# A nanobody on the sheet of the protease Prp

The surface covered by this nanobody is a face of β-sheet, with its adjoining loops, on the ribosomal processing cysteine protease Prp of Bacillota. Acidic and basic side chains lie there among aromatic and aliphatic ones.

Target sequence: MTRVTIFRQKGRIAGFSADGHTGFAEEGEDIVCSAVSAVTQTAVLGITEVLELPAAVEFDEARLYCMLEKGIAEAAWQKAELILETMAVGLRSIADSYGDYIKIIEREV

Starting nanobody: QVQLQESGGGLVQAGGSLRLSCAASGSISNIGEMGWYRQAPGKQREFVAISPFKRTVYAGSVKGRFTISRDNAKNTVYLQMNSLEPEDTAVYYCNVFANSRDYWGQGTQVTVSA

Structure prediction before any mutation:
């Protein structure tokens, strides 16, 4: 199961982490794992490559962490929020169909 | 598969400090996030601090007073709790996400007297 944690500051999405494998199928054939990876990695690229915003990013084979840095201007923060909320909606849609393989939790930080 | 052993709880006066530790043992091929949660009587379990990778994330109520750290060589996570307040009184639980699964400790009591 993949555990996704959504980090919020005063209700505003500020980042996320994703940890573990979905276990839906064998590695290389796991369409649920591929969907989660595509949605989360696209969100990170939207922030770092499209918006060119500073973010703390860590990753390895089974994990991804992304957190917006402090000091980002409000207008830019709002664009990053849109990307991250879109990601969260996509992940919840996956979880609705594959709830045994992905768990989404929220943390006020 | 994975066993968690918590220690370091106890009774302390307000303003005091405690250090909790949680050691993970057993069949560990992949440790992800390690963290601390707490549950006060009559309340829901709440997030205290987590360490995804080498990063640290804190609940707002403990930020600046509590510090999470890890010793990856010992598969151990720590919680340094400073400037303790009576409102910090709770059972503190270690959580480890390993082998794509959640593991929980048995809990350790922390009691902060006025």

Residues are numbered sequentially along each chain, not by an antibody scheme. All structures and outcomes here are computed predictions, with no binding measured. Each trial alters the parent, meaning the best design so far, and every substitution is in the binder.

## Trial 1: R55E/R101G

Arg55 in CDR2 forms a salt bridge with the target's Glu58 and lies against its Tyr65, while Arg101 in CDR3 has no lasting contact. With both replaced, predicted binding is weaker, and the parent stays. Glu55 keeps the packing but brings a negative charge beside Glu58. Repulsion is a plausible cause, though R101G may contribute.

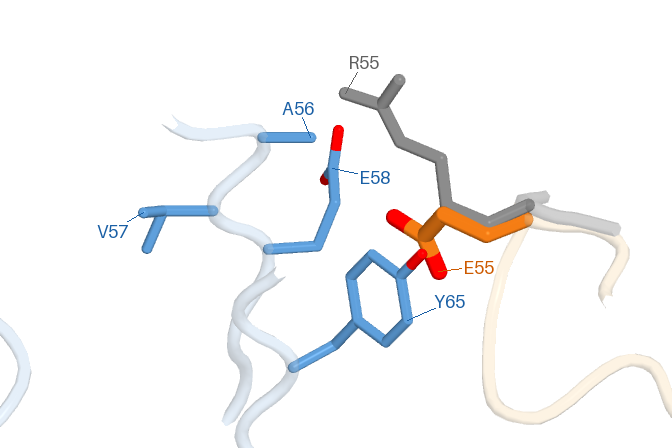
R55E near the target's Glu58 and Tyr65, with the old side chain gray, the new one orange and target residues blue, as in all close-ups. Each close-up shows one of several predicted models, with close polar atoms joined by dashes; the description keeps to bonds found in a majority of the models.

## Trial 2: I31P/E33W/F97I

In CDR1, Ile31 grazes the target's Arg63, and Glu33 pairs with Arg3 and makes a backbone hydrogen bond to Asp19. Phe97 of CDR3 rests on Arg3 and Asp19. Computed binding goes down sharply, and the set is dropped. No reliable pose emerges, but tryptophan cannot replace the charge that complements Arg3, which is one possible reason.

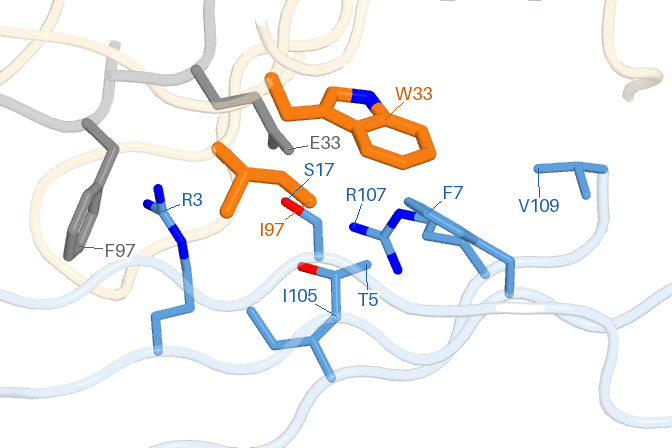
E33W and F97I with the target's Arg3, Thr5, Phe7 and Ser17.

## Trial 3: F53Y/S100Y

Phe53 of CDR2 spreads over the target's Glu58 to Asp60 and Arg63 to Tyr65. Ser100 of CDR3 hydrogen-bonds to the backbone of the target's His21. The pair is predicted to weaken binding greatly and is discarded. The placement becomes uncertain; either larger side chain might crowd its site.

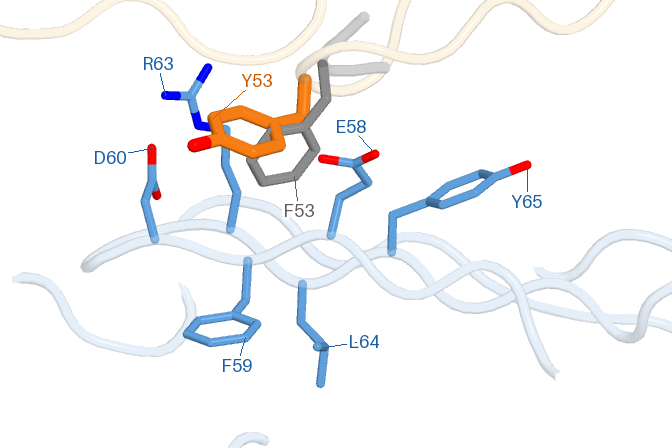
F53Y beside the target's Glu58, Asp60, Arg63 and Tyr65.

## Trial 4: R55L

Leucine replaces the arginine that meets the target's Glu58 and Tyr65. The modelled interaction gets much weaker, with no dependable pose, so Arg55 stays. Leucine cannot form the salt bridge, and a branched hydrocarbon may suit this partly charged site poorly.

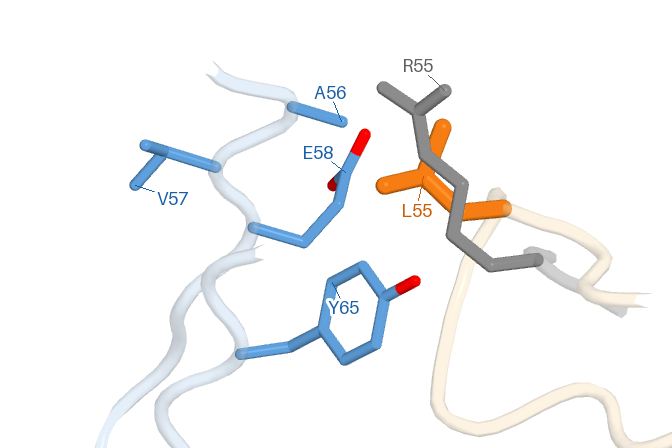
R55L with the target's Ala56, Glu58 and Tyr65.

## Trial 5: F97I/S100N/D102A

These CDR3 substitutions remove Phe97 from the target's Arg3 and Asp19, Ser100 from His21, and Asp102 from its salt bridges with Arg3 and Lys103. Predicted binding is far weaker, and none is kept. The complex is too uncertain to read, although losing the acid next to a basic patch is a reasonable suspect.

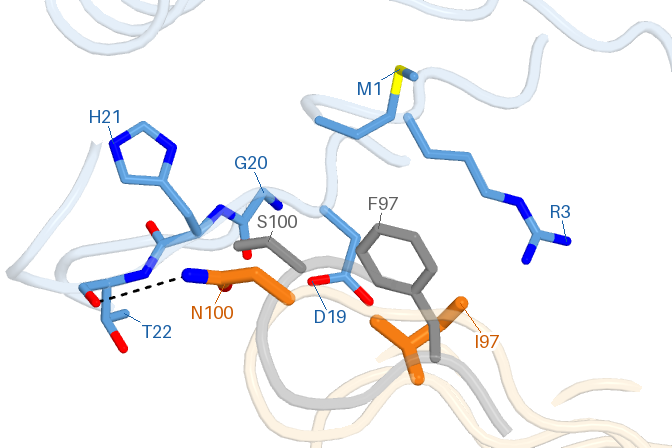
S100N and F97I near the target's Arg3, Asp19 and His21.

## Trial 6: N95L

Asn95, at the base of CDR3, hydrogen-bonds to the target's Arg3. Leucine here is predicted to be harmful and is rejected. No trustworthy pose results. The side chains are similar in size, so the loss of an oxygen that accepts a hydrogen bond from arginine probably matters.

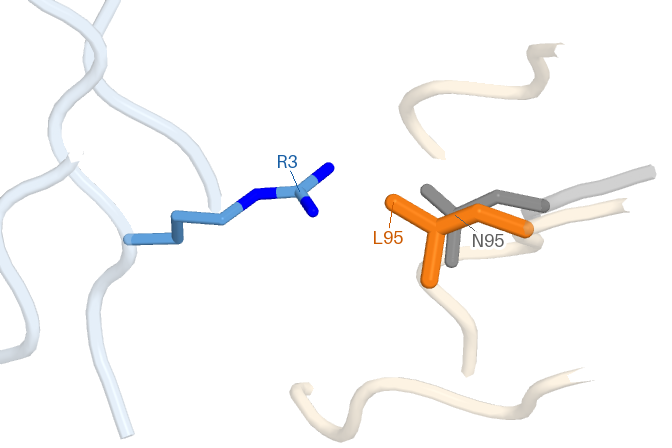
N95L next to the target's Arg3.

## Trial 7: F53N/V57L

Phe53 covers the area around the target's Arg63, and Val57, also in CDR2, sits on Phe7 and Val109. Computed binding drops steeply, leaving the parent unchanged. Without a credible pose, the effect of removing the ring cannot be separated from that of enlarging the valine.

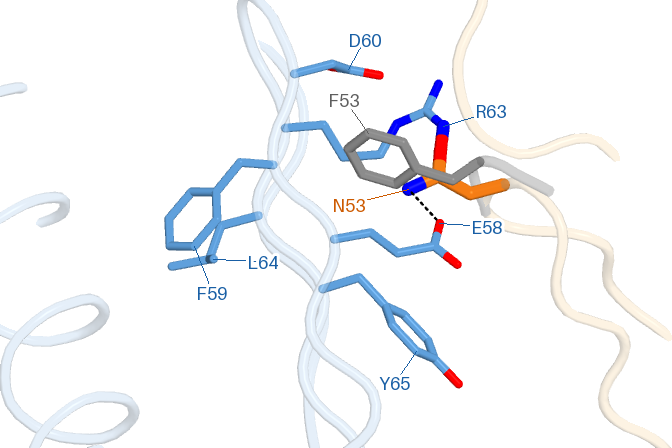
F53N among the target's Glu58, Asp60, Arg63 and Tyr65.

## Trial 8: N30R/R55E/Y58P

Asn30 of CDR1 only brushes the target's Ala62, Arg55 pairs with Glu58, and the binder's Tyr58 lightly meets Glu108 and Val109. Together the substitutions are predicted to strengthen binding, and this design becomes the parent.

Arg30 forms a salt bridge with the target's Asp19 and rests on Ala62, despite the nearby positive charge of Arg63. Glu55 again lies close to Glu58, and Pro58 grazes Val109. Elsewhere, Ile31 gains a backbone hydrogen bond to Arg63, Val57 reaches Met67, and Phe53 leaves Phe59 and Asp60. The new salt bridge may outweigh the repulsion at Glu55, but this trial isolates no single substitution.

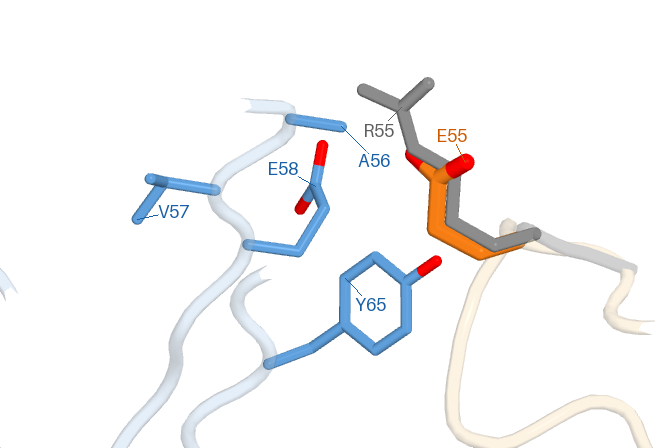
R55E shown with the target's Ala56, Glu58 and Tyr65.

## Trial 9: P52V

Pro52 of CDR2 lies against the target's Ser17 and Tyr65. Valine leaves predicted binding about the same and is not adopted. It keeps the Tyr65 contact, while Phe53 regains Phe59 and Asp60 and Ile31 loses its hydrogen bond. These shifts may cancel, and the proline ring appears dispensable.

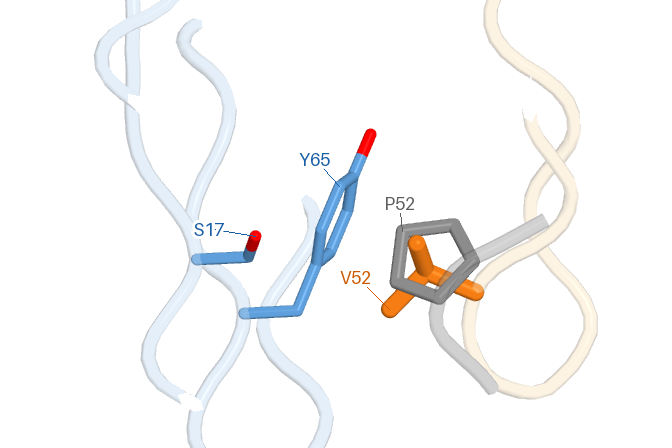
P52V beside the target's Ser17 and Tyr65.

## Trial 10: R30H/F53L/P58I

Arg30 pairs with the target's Asp19, Phe53 leans on Arg63, and Pro58 skims Val109. The modelled interaction becomes far weaker, so the parent is retained. His30 offers Asp19 a hydrogen bond in place of the salt bridge, Leu53 touches Glu58, Phe59 and Arg63, and Ile58 stays peripheral. The shorter, mostly neutral histidine is a likely contributor.

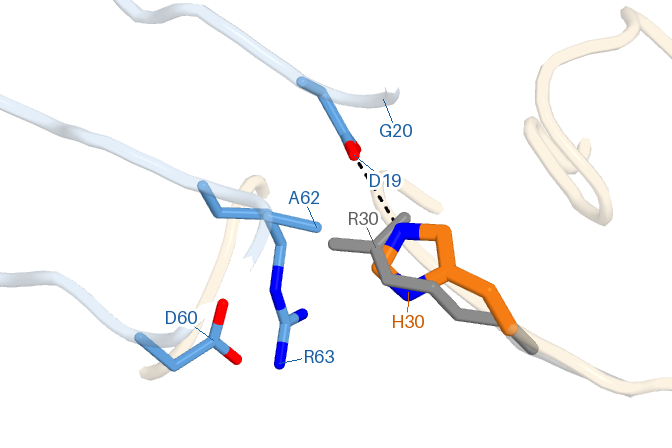
R30H near the target's Asp19, Asp60, Ala62 and Arg63.

## Trial 11: D102K

Asp102 makes a salt bridge with the target's Arg3. Reversing its charge is predicted to be very harmful, and the aspartate stays. The pose is unresolved, but lysine would face both Arg3 and Lys103, presumably turning attraction into repulsion.

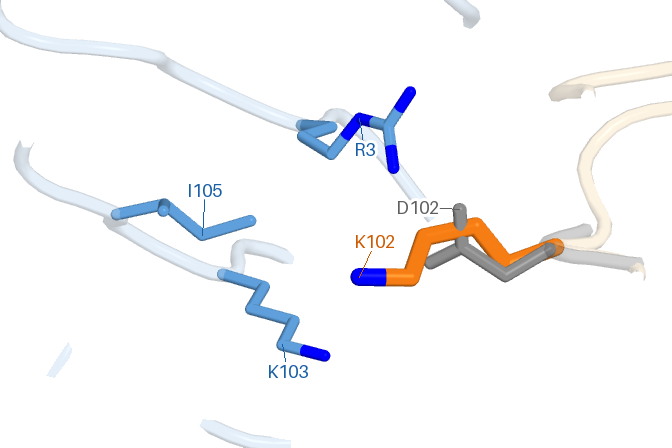
D102K laid onto the parent's pose, with the target's Arg3, Lys103 and Ile105.

## Trial 12: F53G

Phe53 now rests only on the target's Arg63. With its side chain removed, computed binding goes up, and F53G is carried forward. Gly53 hardly reaches Arg63, and Ile31 loses its hydrogen bond to that residue, so the contacts do not explain the gain. Glycine may let the loop bend in a way that phenylalanine, and the other residues tried here, would resist.

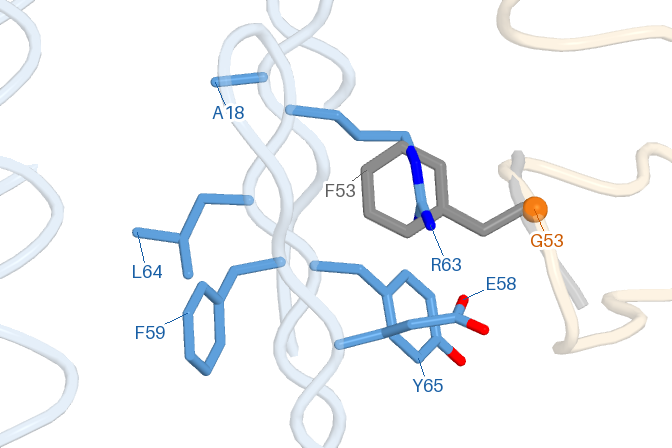
F53G with the target's Glu58, Phe59, Arg63 and Tyr65.

## Trial 13: K54H

Lys54 of CDR2 lies against the target's Glu58. Histidine is predicted to be harmless but brings no gain, so lysine remains. His54 makes only glancing contact with Glu58, which suggests that the lysine side chain contributes little.

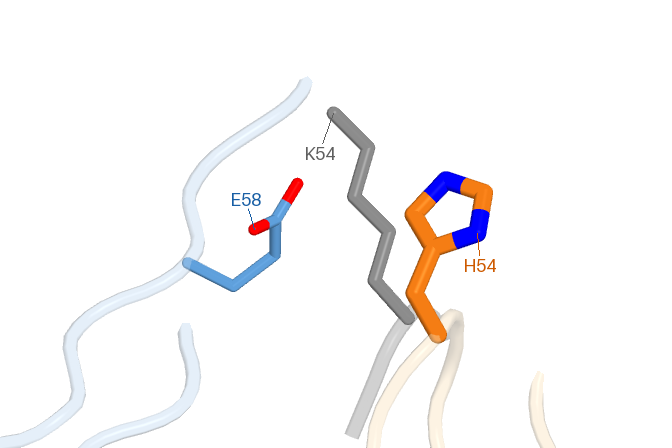
K54H next to the target's Glu58.

## Trial 14: V57F/D102Y

Val57 nestles among the target's Phe7, Met67 and Val109, and Asp102 pairs with Arg3. With aromatic residues at both positions, predicted binding is much weaker and the variant is set aside. No convincing pose is found. Phenylalanine may overfill the hydrophobic patch, and tyrosine gives up the charge that suits Arg3.

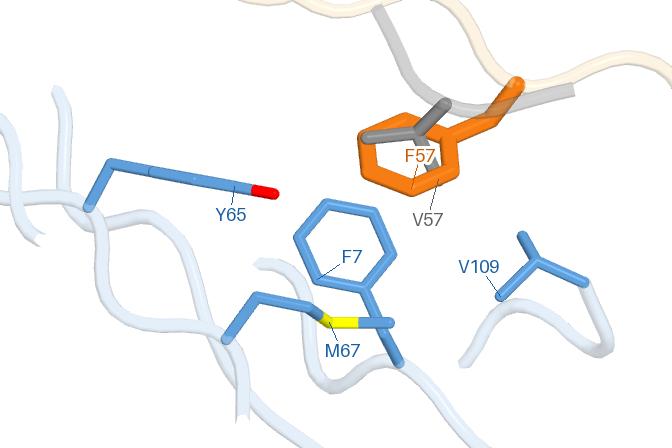
V57F among the target's Phe7, Tyr65, Met67 and Val109.

## Trial 15: R30S/E55V/P58Y

In this parent, Arg30 bridges to the target's Asp19 and Asp60, Glu55 lies on Glu58 and Tyr65, and Pro58 brushes Val109. Computed binding falls a long way, and the parent stands. The pose is in doubt. Serine cannot make the arginine's salt bridges, and valine, like leucine earlier, may be a poor fit at position 55.

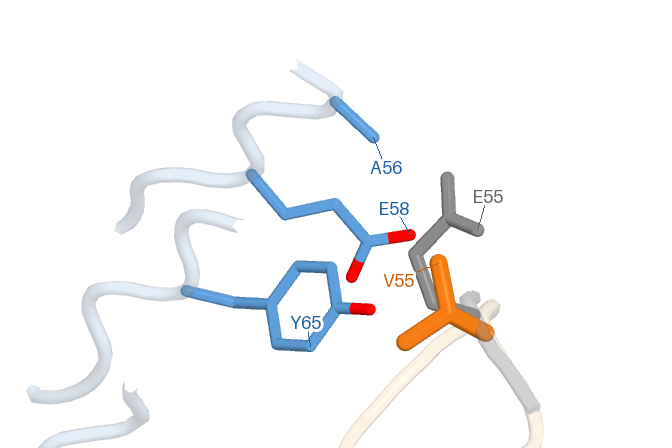
E55V with the target's Ala56, Glu58 and Tyr65.

## Trial 16: P52G/N99D

Pro52 sits on the target's Tyr65, while Asn99 of CDR3 has no persistent partner. The modelled interaction gets much stronger, and both substitutions enter the parent.

Gly52 just grazes the target's Arg63, and Asp99 still lacks a steady contact. Glu33 gains a hydrogen bond to Ser17 and packs against Asp19 despite their like charges, while Phe47 leaves Val109 and Lys54 stops packing on Glu58. A more pliable CDR2 may let the binder settle differently, or Asp99 may act through longer-range electrostatics; neither is tested alone.

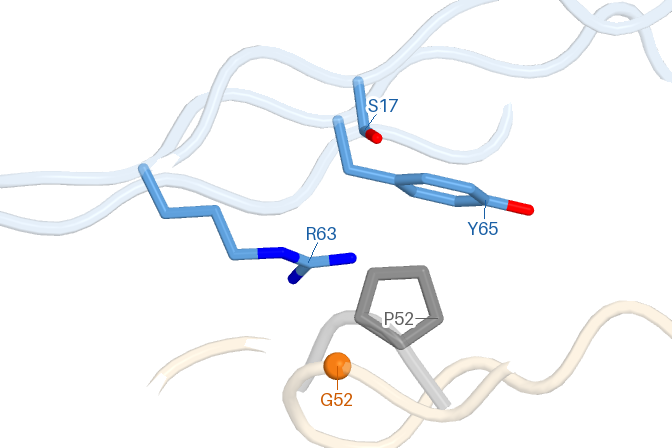
P52G near the target's Ser17, Arg63 and Tyr65.

## Trial 17: R30N

Position 30 returns to asparagine, replacing the arginine that pairs with the target's Asp19 and Asp60 and rests on Ala62. This is predicted to weaken binding greatly, so Arg30 is kept.

Asn30 only skims Ala62. Glu33 loses its Ser17 hydrogen bond and its packing on Asp19 and Arg63, and new contacts of Phe47 with Val109 and Phe97 with Gly20 do not compensate. This lone substitution suggests that arginine's reach and charge anchor CDR1, consistent with the histidine and serine variants.

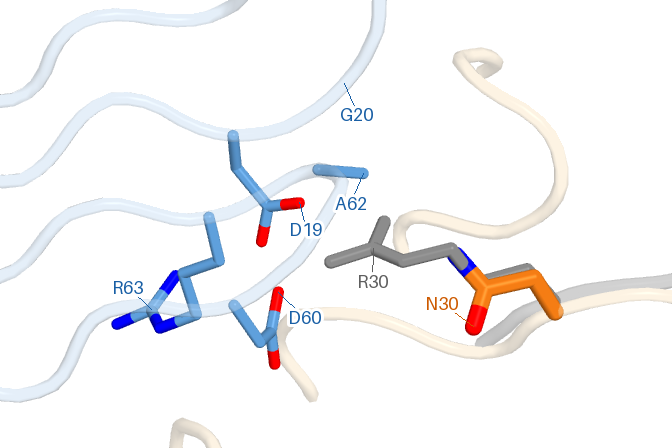
R30N with the target's Asp19, Asp60, Ala62 and Arg63.

## Trial 18: R30N/G32H/F97R

Arg30 engages the target's Asp19 and Asp60, Gly32 of CDR1 lightly touches Asp19, and Phe97 covers Arg3 and Asp19. Predicted binding is far weaker, and the set is rejected. No pose can be trusted. R30N alone could account for the loss, though Arg97 would also bring positive charge near Arg3.

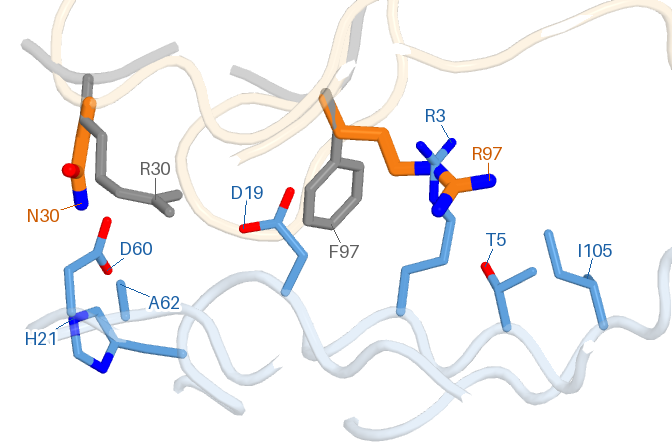
F97R and R30N laid onto the parent's pose, with the target's Arg3, Asp19 and Asp60.

## The resulting design and what Prp favors

The best design comes from trial 16 and carries N30R/P52G/F53G/R55E/Y58P/N99D. Its modelled interface is confident, and its predicted binding is far stronger than at the start.

Final nanobody: QVQLQESGGGLVQAGGSLRLSCAASGSISRIGEMGWYRQAPGKQREFVAISGGKETVPAGSVKGRFTISRDNAKNTVYLQMNSLEPEDTAVYYCNVFADSRDYWGQGTQVTVSA

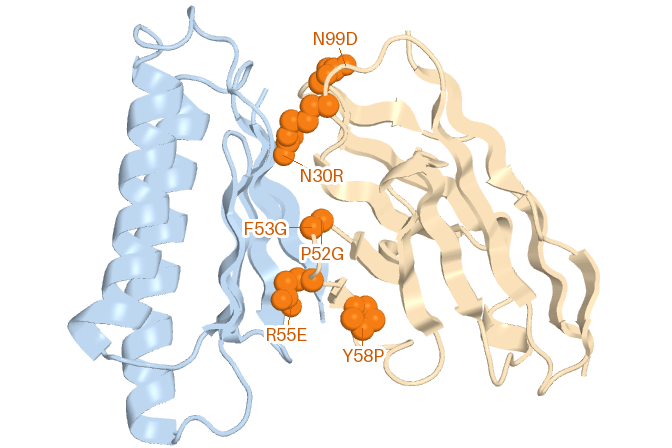
The whole final complex, with the target pale blue, the binder pale orange and side chains that differ from the start as orange spheres.

The predictions favor complementary charge at separate sites. The target's Asp19 and Asp60 call for a long, positive side chain, supplied by the binder's Arg30. The target's Arg3 calls for oxygen-bearing partners: the binder's Glu33, which also pairs with Arg63, Asn95, and Asp102, which also pairs with Lys103. Substitutions tested alone support positions 30, 95 and 102.

In CDR2 the predictions favor glycine at 53, and at 52 in combination with Asp99. In the final model, Gly53 and Lys54 make backbone hydrogen bonds to the target's Glu58. The binder's Ile50 and Val57 cover Phe7, Tyr37 and Phe47 meet Arg107, Phe97 lies on Arg3 and Asp19, and Ser100 bonds to the His21 backbone. These are best kept, although none was varied alone.

The changes to avoid, by these predictions, are a shorter, neutral residue at 30, a hydrophobic one at 95, loss or reversal of the charge at 102 and, less certainly, branched hydrocarbons at 55 or added bulk at 57.